# Nanobody substitutions against a Legionella cupin domain protein

The target is a cupin domain protein from Legionella spiritensis, possibly one domain of a longer chain.

Target sequence: MMKCVPKPHHLVVDSRLVLCTMRSYRELAVANHMFPEMIKNMEKVNLEQFSFYQPSSKAFITFTEIPKGAIIPPHTHQNPVCNYLVSGKLEVEFEQTKKIINAGEWFEIIIGQSHALKCLEEASMIEVWPDGIDE

Starting nanobody (VHH): QVKLQESGGGLVQPGESLTLSCAVSVRIPASALLGWYRQAPGKQREMVASILFHYMRSYLDSVKGRFTVSRDNTKNTVKLQMNSLKPEDTAIYYCNAKRFEDGEAYDYWGQGTQVTVSS

Numbering runs sequentially along each chain, without an antibody scheme. The target site combines strand residues F60, T62, T64, I71, I72, E127 and W129 with loop segments P73–Q78 and I133–E135. All structures and outcomes here are computed, not measured.

Each design makes substitutions in the nanobody and is compared with the parent sequence, the best up to that point.

## S31M/S58T

S31 in CDR1 hydrogen-bonds to the target's I71 backbone, and S58 in CDR2 contacts target Q78. Predicted binding is greatly reduced, and no reliable pose emerges. Methionine lacks serine's hydroxyl and threonine adds a branch, so either could be responsible.

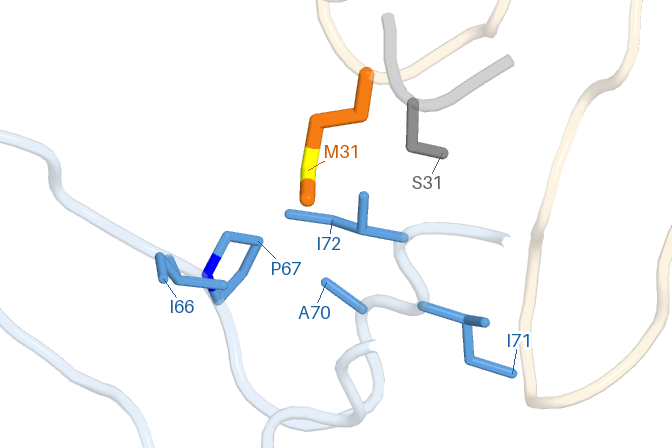
S31M near target A70, I71 and I72, with the old side chain gray, the new one orange and target residues blue. The close-ups each come from a single predicted structure, whose polar contacts are dashed; a bond that most other predictions lack is treated as absent in the text.

## S31K/M56V

S31 bonds to the target's I71 backbone, while M56 in CDR2 lies against target H77 and W129. The pair is predicted to be strongly deleterious, leaving the binding mode uncertain. Lysine may be too long for the backbone bond, or valine too short to reach the rings.

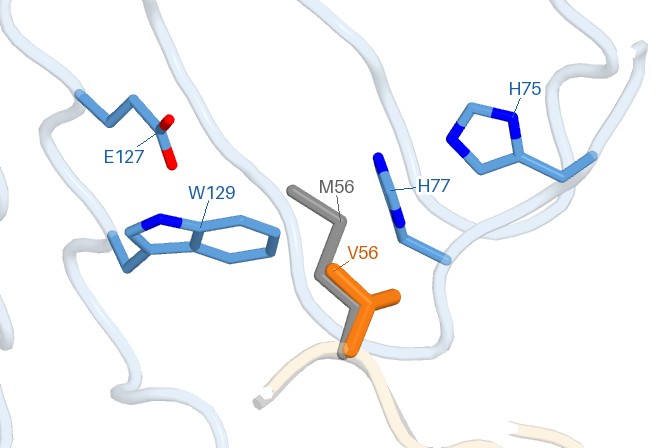
M56V laid onto the parent's pose, near target H75, H77 and W129.

## L33I/F100Y

L33 in CDR1 touches target H75, and F100 in CDR3 covers target I71, P73 and P74. Predicted binding is improved, and this design becomes the parent sequence. I33 keeps H75 and adds P73, while Y100 trades P74 for I72. A closer fit to this largely nonpolar stretch is plausible, though neither substitution is isolated.

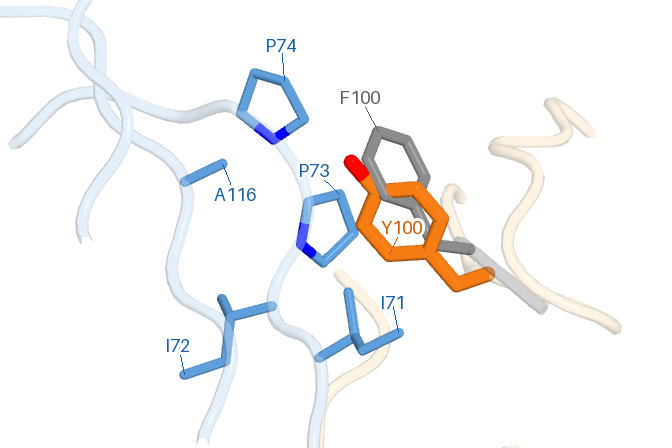
F100Y beside target I71, I72, P73 and P74.

## F53L/Y100R

F53 in CDR2 rests on target I72, and Y100 on target I71, I72 and P73. These substitutions are expected to reduce affinity sharply, and the model finds no dependable pose. Leucine offers less surface than phenylalanine, and arginine's charge may suit the nonpolar patch poorly.

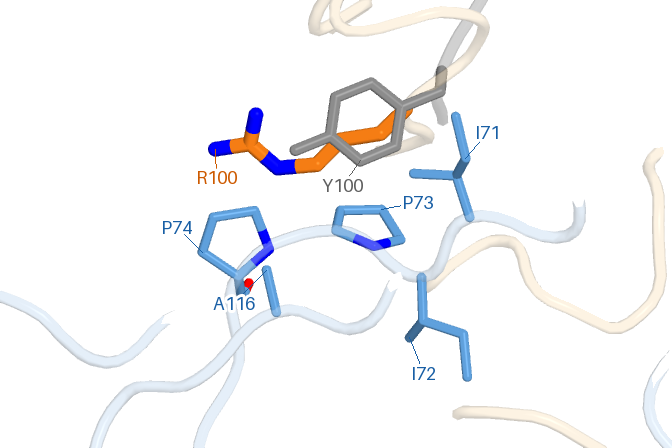
Y100R laid onto the parent's pose, near target I71, I72 and P73.

## S31T/Y100M

S31 bonds to the target's I71 backbone, and Y100 covers target I71–P73. The combination is predicted to be beneficial and is carried forward. T31 retains the bond and adds packing against I71 and I72, plausibly through its extra methyl group. M100 keeps I71 and P73, so a ring appears unnecessary there. Nanobody K98 also gains contact with target P73.

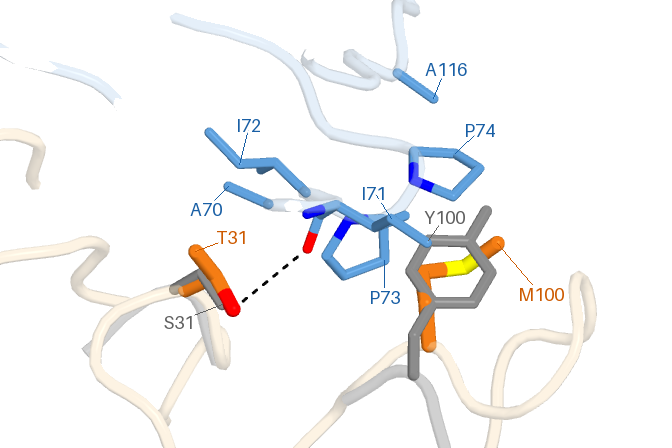
Y100M and S31T beside target I71, I72 and P73.

## Y59F/R99W

Y59 in CDR2 bonds through its backbone to target Q78, whereas R99 in CDR3 only grazes target P73. This pair is expected to enhance affinity, giving a new parent sequence.

F59 keeps the bond, which needs no side-chain hydroxyl, and now contacts target D134. W99 remains peripheral. Framework T68 gains a hydrogen bond to the target's E135 backbone, while K98 loses P73. Closer seating against the acidic loop may explain the gain, but credit cannot be assigned to either substitution.

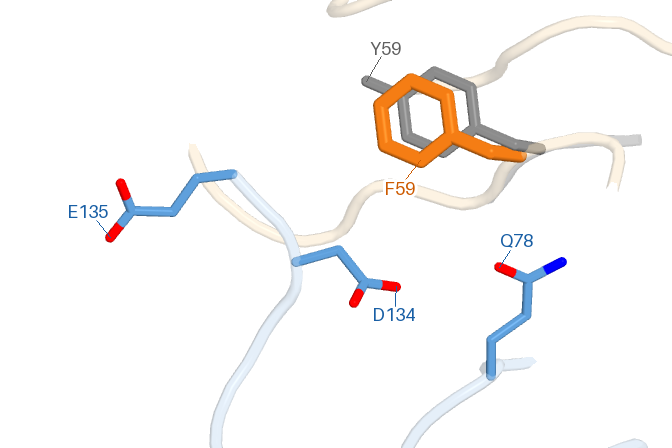
Y59F near target Q78, D134 and E135.

## I33M/R57G

I33 contacts target P73 and H75, and R57 in CDR2 lies against target D134 and E135 in the current parent. Predicted binding falls steeply, with no well-defined complex. Glycine removes a positive charge beside two acidic residues and may loosen CDR2, while methionine could fit less snugly than isoleucine.

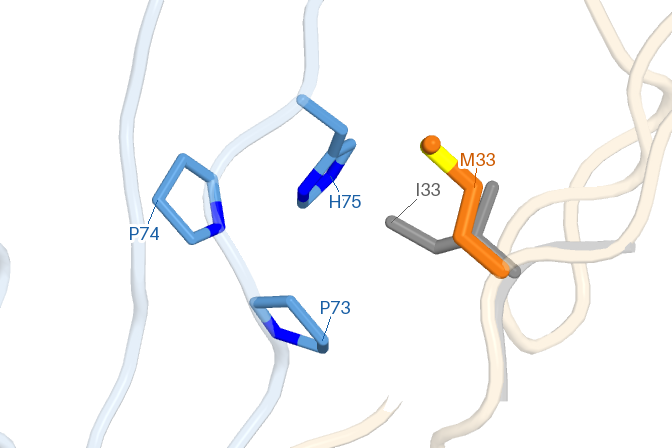
I33M laid onto the parent's pose, near target P73, P74 and H75.

## Y55N/F59I

Y55 in CDR2 packs against target F60, T62, W129 and I133 and hydrogen-bonds to E127. F59 contacts target Q78 and D134. The design is predicted to diminish binding greatly, and its pose is unresolved. Both rings are lost, and asparagine is probably too small and polar to fill tyrosine's place.

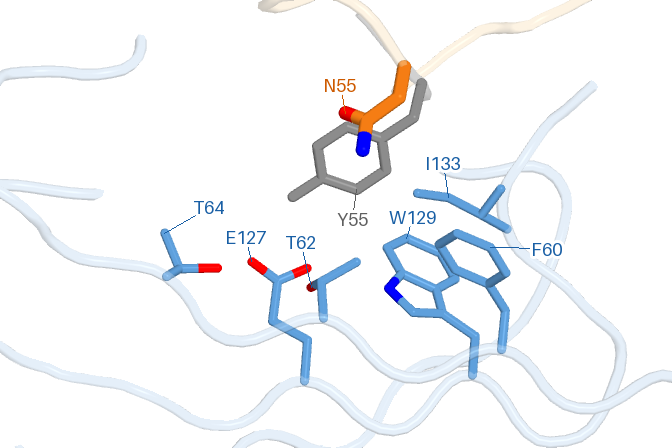
Y55N among target F60, T62, E127, W129 and I133.

## F53V/R57F

F53 touches target I72, and R57 meets target D134 and E135. Predicted binding is much reduced, without a trustworthy pose. Valine may fall short of I72, and phenylalanine supplies bulk without the charge that complements the acidic loop.

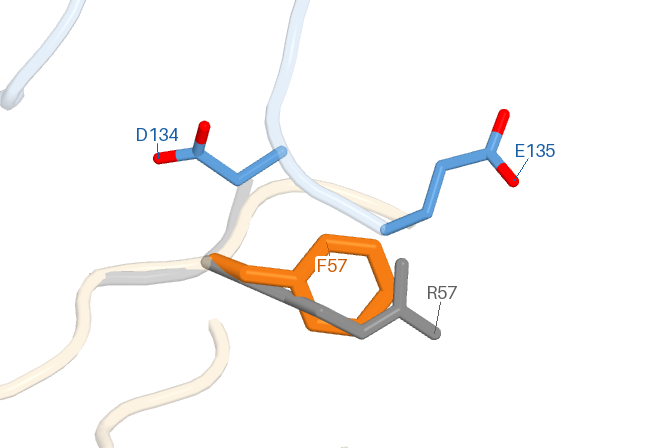
R57F laid onto the parent's pose, near target D134 and E135.

## L52I/Y55L

L52 in CDR2 spans target I72 and H75, while Y55 reaches target F60, T62, E127, W129 and I133. A large drop in affinity is expected.

I52 retains only H75. L55 keeps F60 and I133 but loses T62, W129 and the E127 bond. Although M56 gains target I133, F59 loses target D134, and framework K64 and T68 lose their hydrogen bonds to target Q78 and E135. These distant losses suggest that the nanobody shifts.

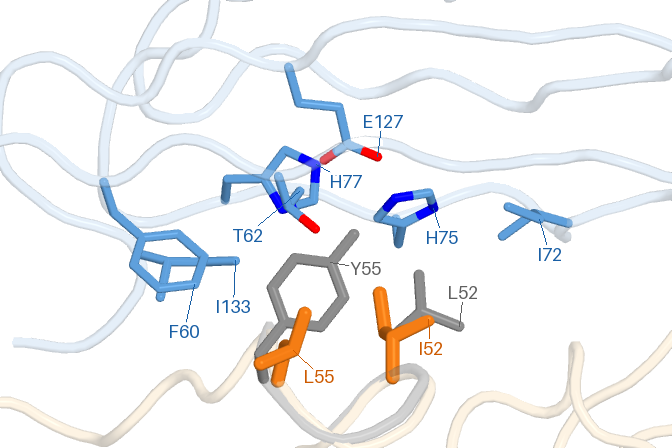
Y55L and L52I near target F60, I72, H75, E127 and I133.

## L52Y/F59K

L52 contacts target I72 and H75, and F59 contacts target Q78 and D134. The substitutions are predicted to be highly deleterious, and no convincing pose forms. Tyrosine may crowd the leucine site. Lysine could pair with D134, but any such benefit appears insufficient in this combination.

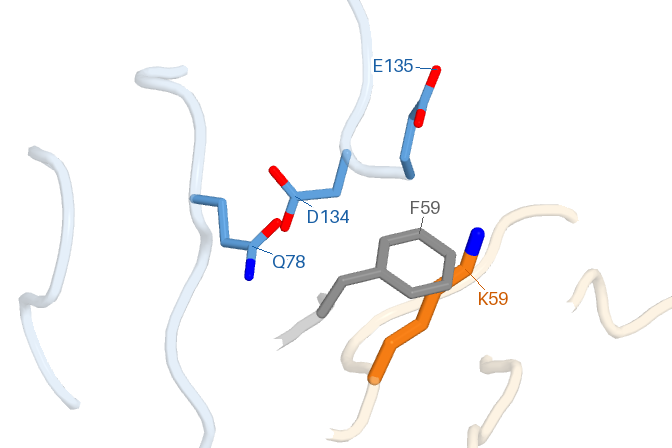
F59K near target Q78, D134 and E135.

## Y55F/M56A

Y55 bonds to target E127 amid its nonpolar contacts, and M56 packs against target H77 and W129. Predicted binding is severely reduced.

F55 retains only target I133, and A56 makes no stable contact. R57 and F59 both lose target D134, and K64 loses its bond to target Q78. Tyrosine's hydroxyl may position the ring, but truncating methionine could equally unseat the loop.

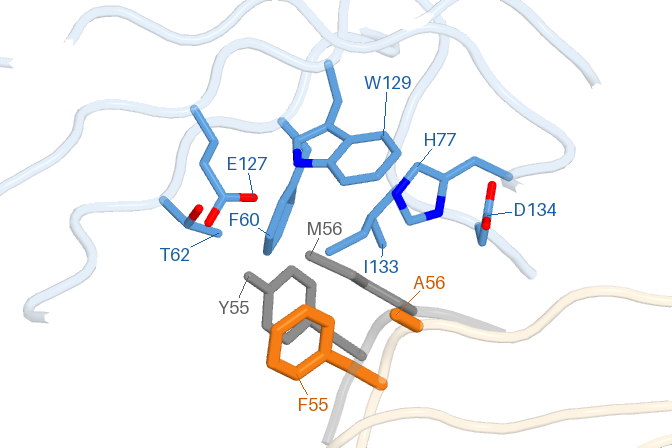
Y55F and M56A near target H77, E127, W129 and I133.

## L52V/Y55I

L52 bridges target I72 and H75, and Y55 sits between target F60, T62, E127, W129 and I133. This design is expected to reduce affinity substantially and yields no reliable complex. Both replacements are smaller and β-branched, probably leaving gaps, and isoleucine cannot hydrogen-bond to E127 through its side chain.

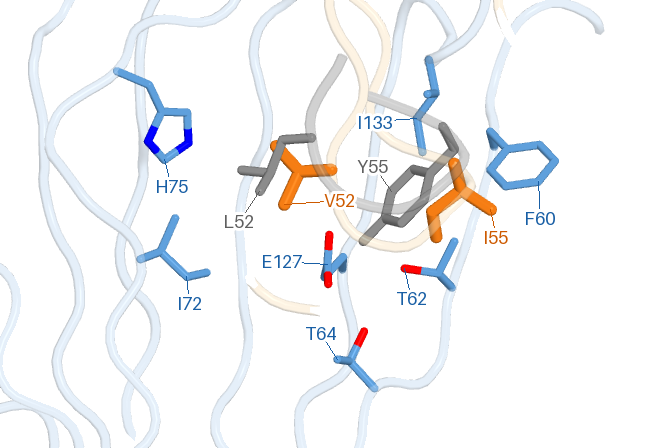
Y55I and L52V near target F60, I72, H75, E127 and I133.

## M56L/R57G

M56 contacts target H77 and W129, and R57 contacts target D134 and E135. The model predicts far weaker binding and cannot place the nanobody with confidence. R57G again accompanies a large loss, which points toward a role for arginine, although branched leucine may also fit poorly at 56.

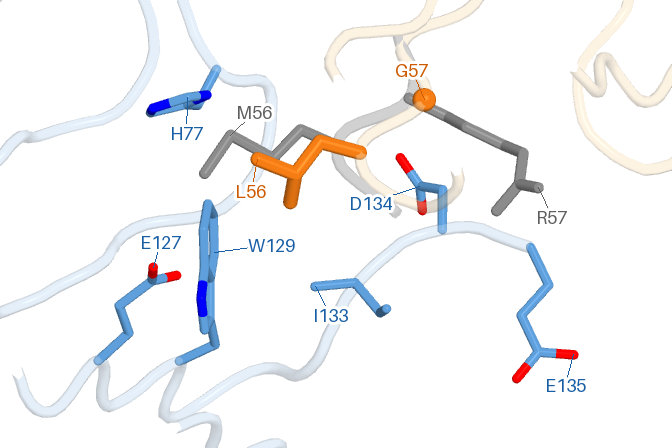
M56L and R57G laid onto the parent's pose, near target H77, W129, D134 and E135.

## S58A/F59Y

S58 touches target Q78, while F59 bonds to Q78 through its backbone and contacts target D134. Predicted binding is greatly reduced, with an uncertain pose. Earlier parents accommodated Y59, so losing the serine hydroxyl is the likelier cause, though tyrosine may behave differently alongside W99.

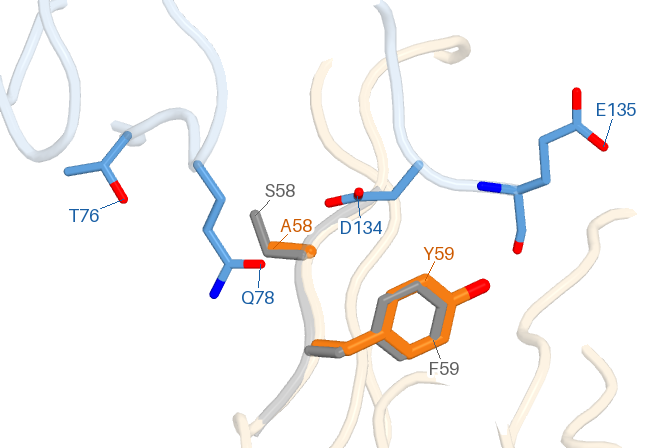
F59Y and S58A laid onto the parent's pose, near target Q78, D134 and E135.

## The combined sequence: S31T/L33I/Y59F/R99W/F100M

The best design carries these five substitutions. Its predicted binding is greatly improved over the start, and its interface is modelled with confidence.

Final nanobody: QVKLQESGGGLVQPGESLTLSCAVSVRIPATAILGWYRQAPGKQREMVASILFHYMRSFLDSVKGRFTVSRDNTKNTVKLQMNSLKPEDTAIYYCNAKWMEDGEAYDYWGQGTQVTVSS

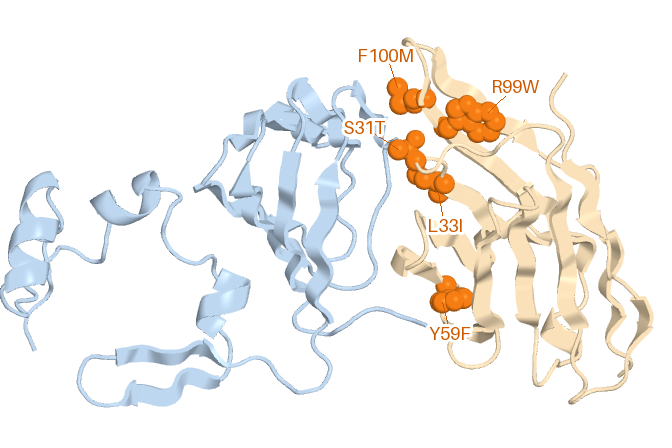
The final complex, with the target pale blue, the nanobody pale orange and side chains that differ from the start as orange spheres.

## What the predictions favor

Because substitutions come in pairs, preferences at single positions are inferences. Along target I71–H75, the predictions favor a small hydroxyl residue at nanobody position 31, where threonine both bonds and packs, together with isoleucine at 33 and an uncharged, largely nonpolar side chain such as methionine at 100.

CDR2 carries most of the interface. The favored arrangement places L52 and F53 on target I72, Y55 against target F60 and W129 with a bond to E127, and M56 on target H77 and W129. S58 meets target Q78, while R57 and F59 face the acidic loop. Framework K64 and T68 add hydrogen bonds.

The predictions argue against long side chains at 31, arginine at 100, losing the ring at 59 and altering positions 52, 53 or 55–58. Every design that changes one of those CDR2 residues, even conservatively, is predicted to bind far more weakly.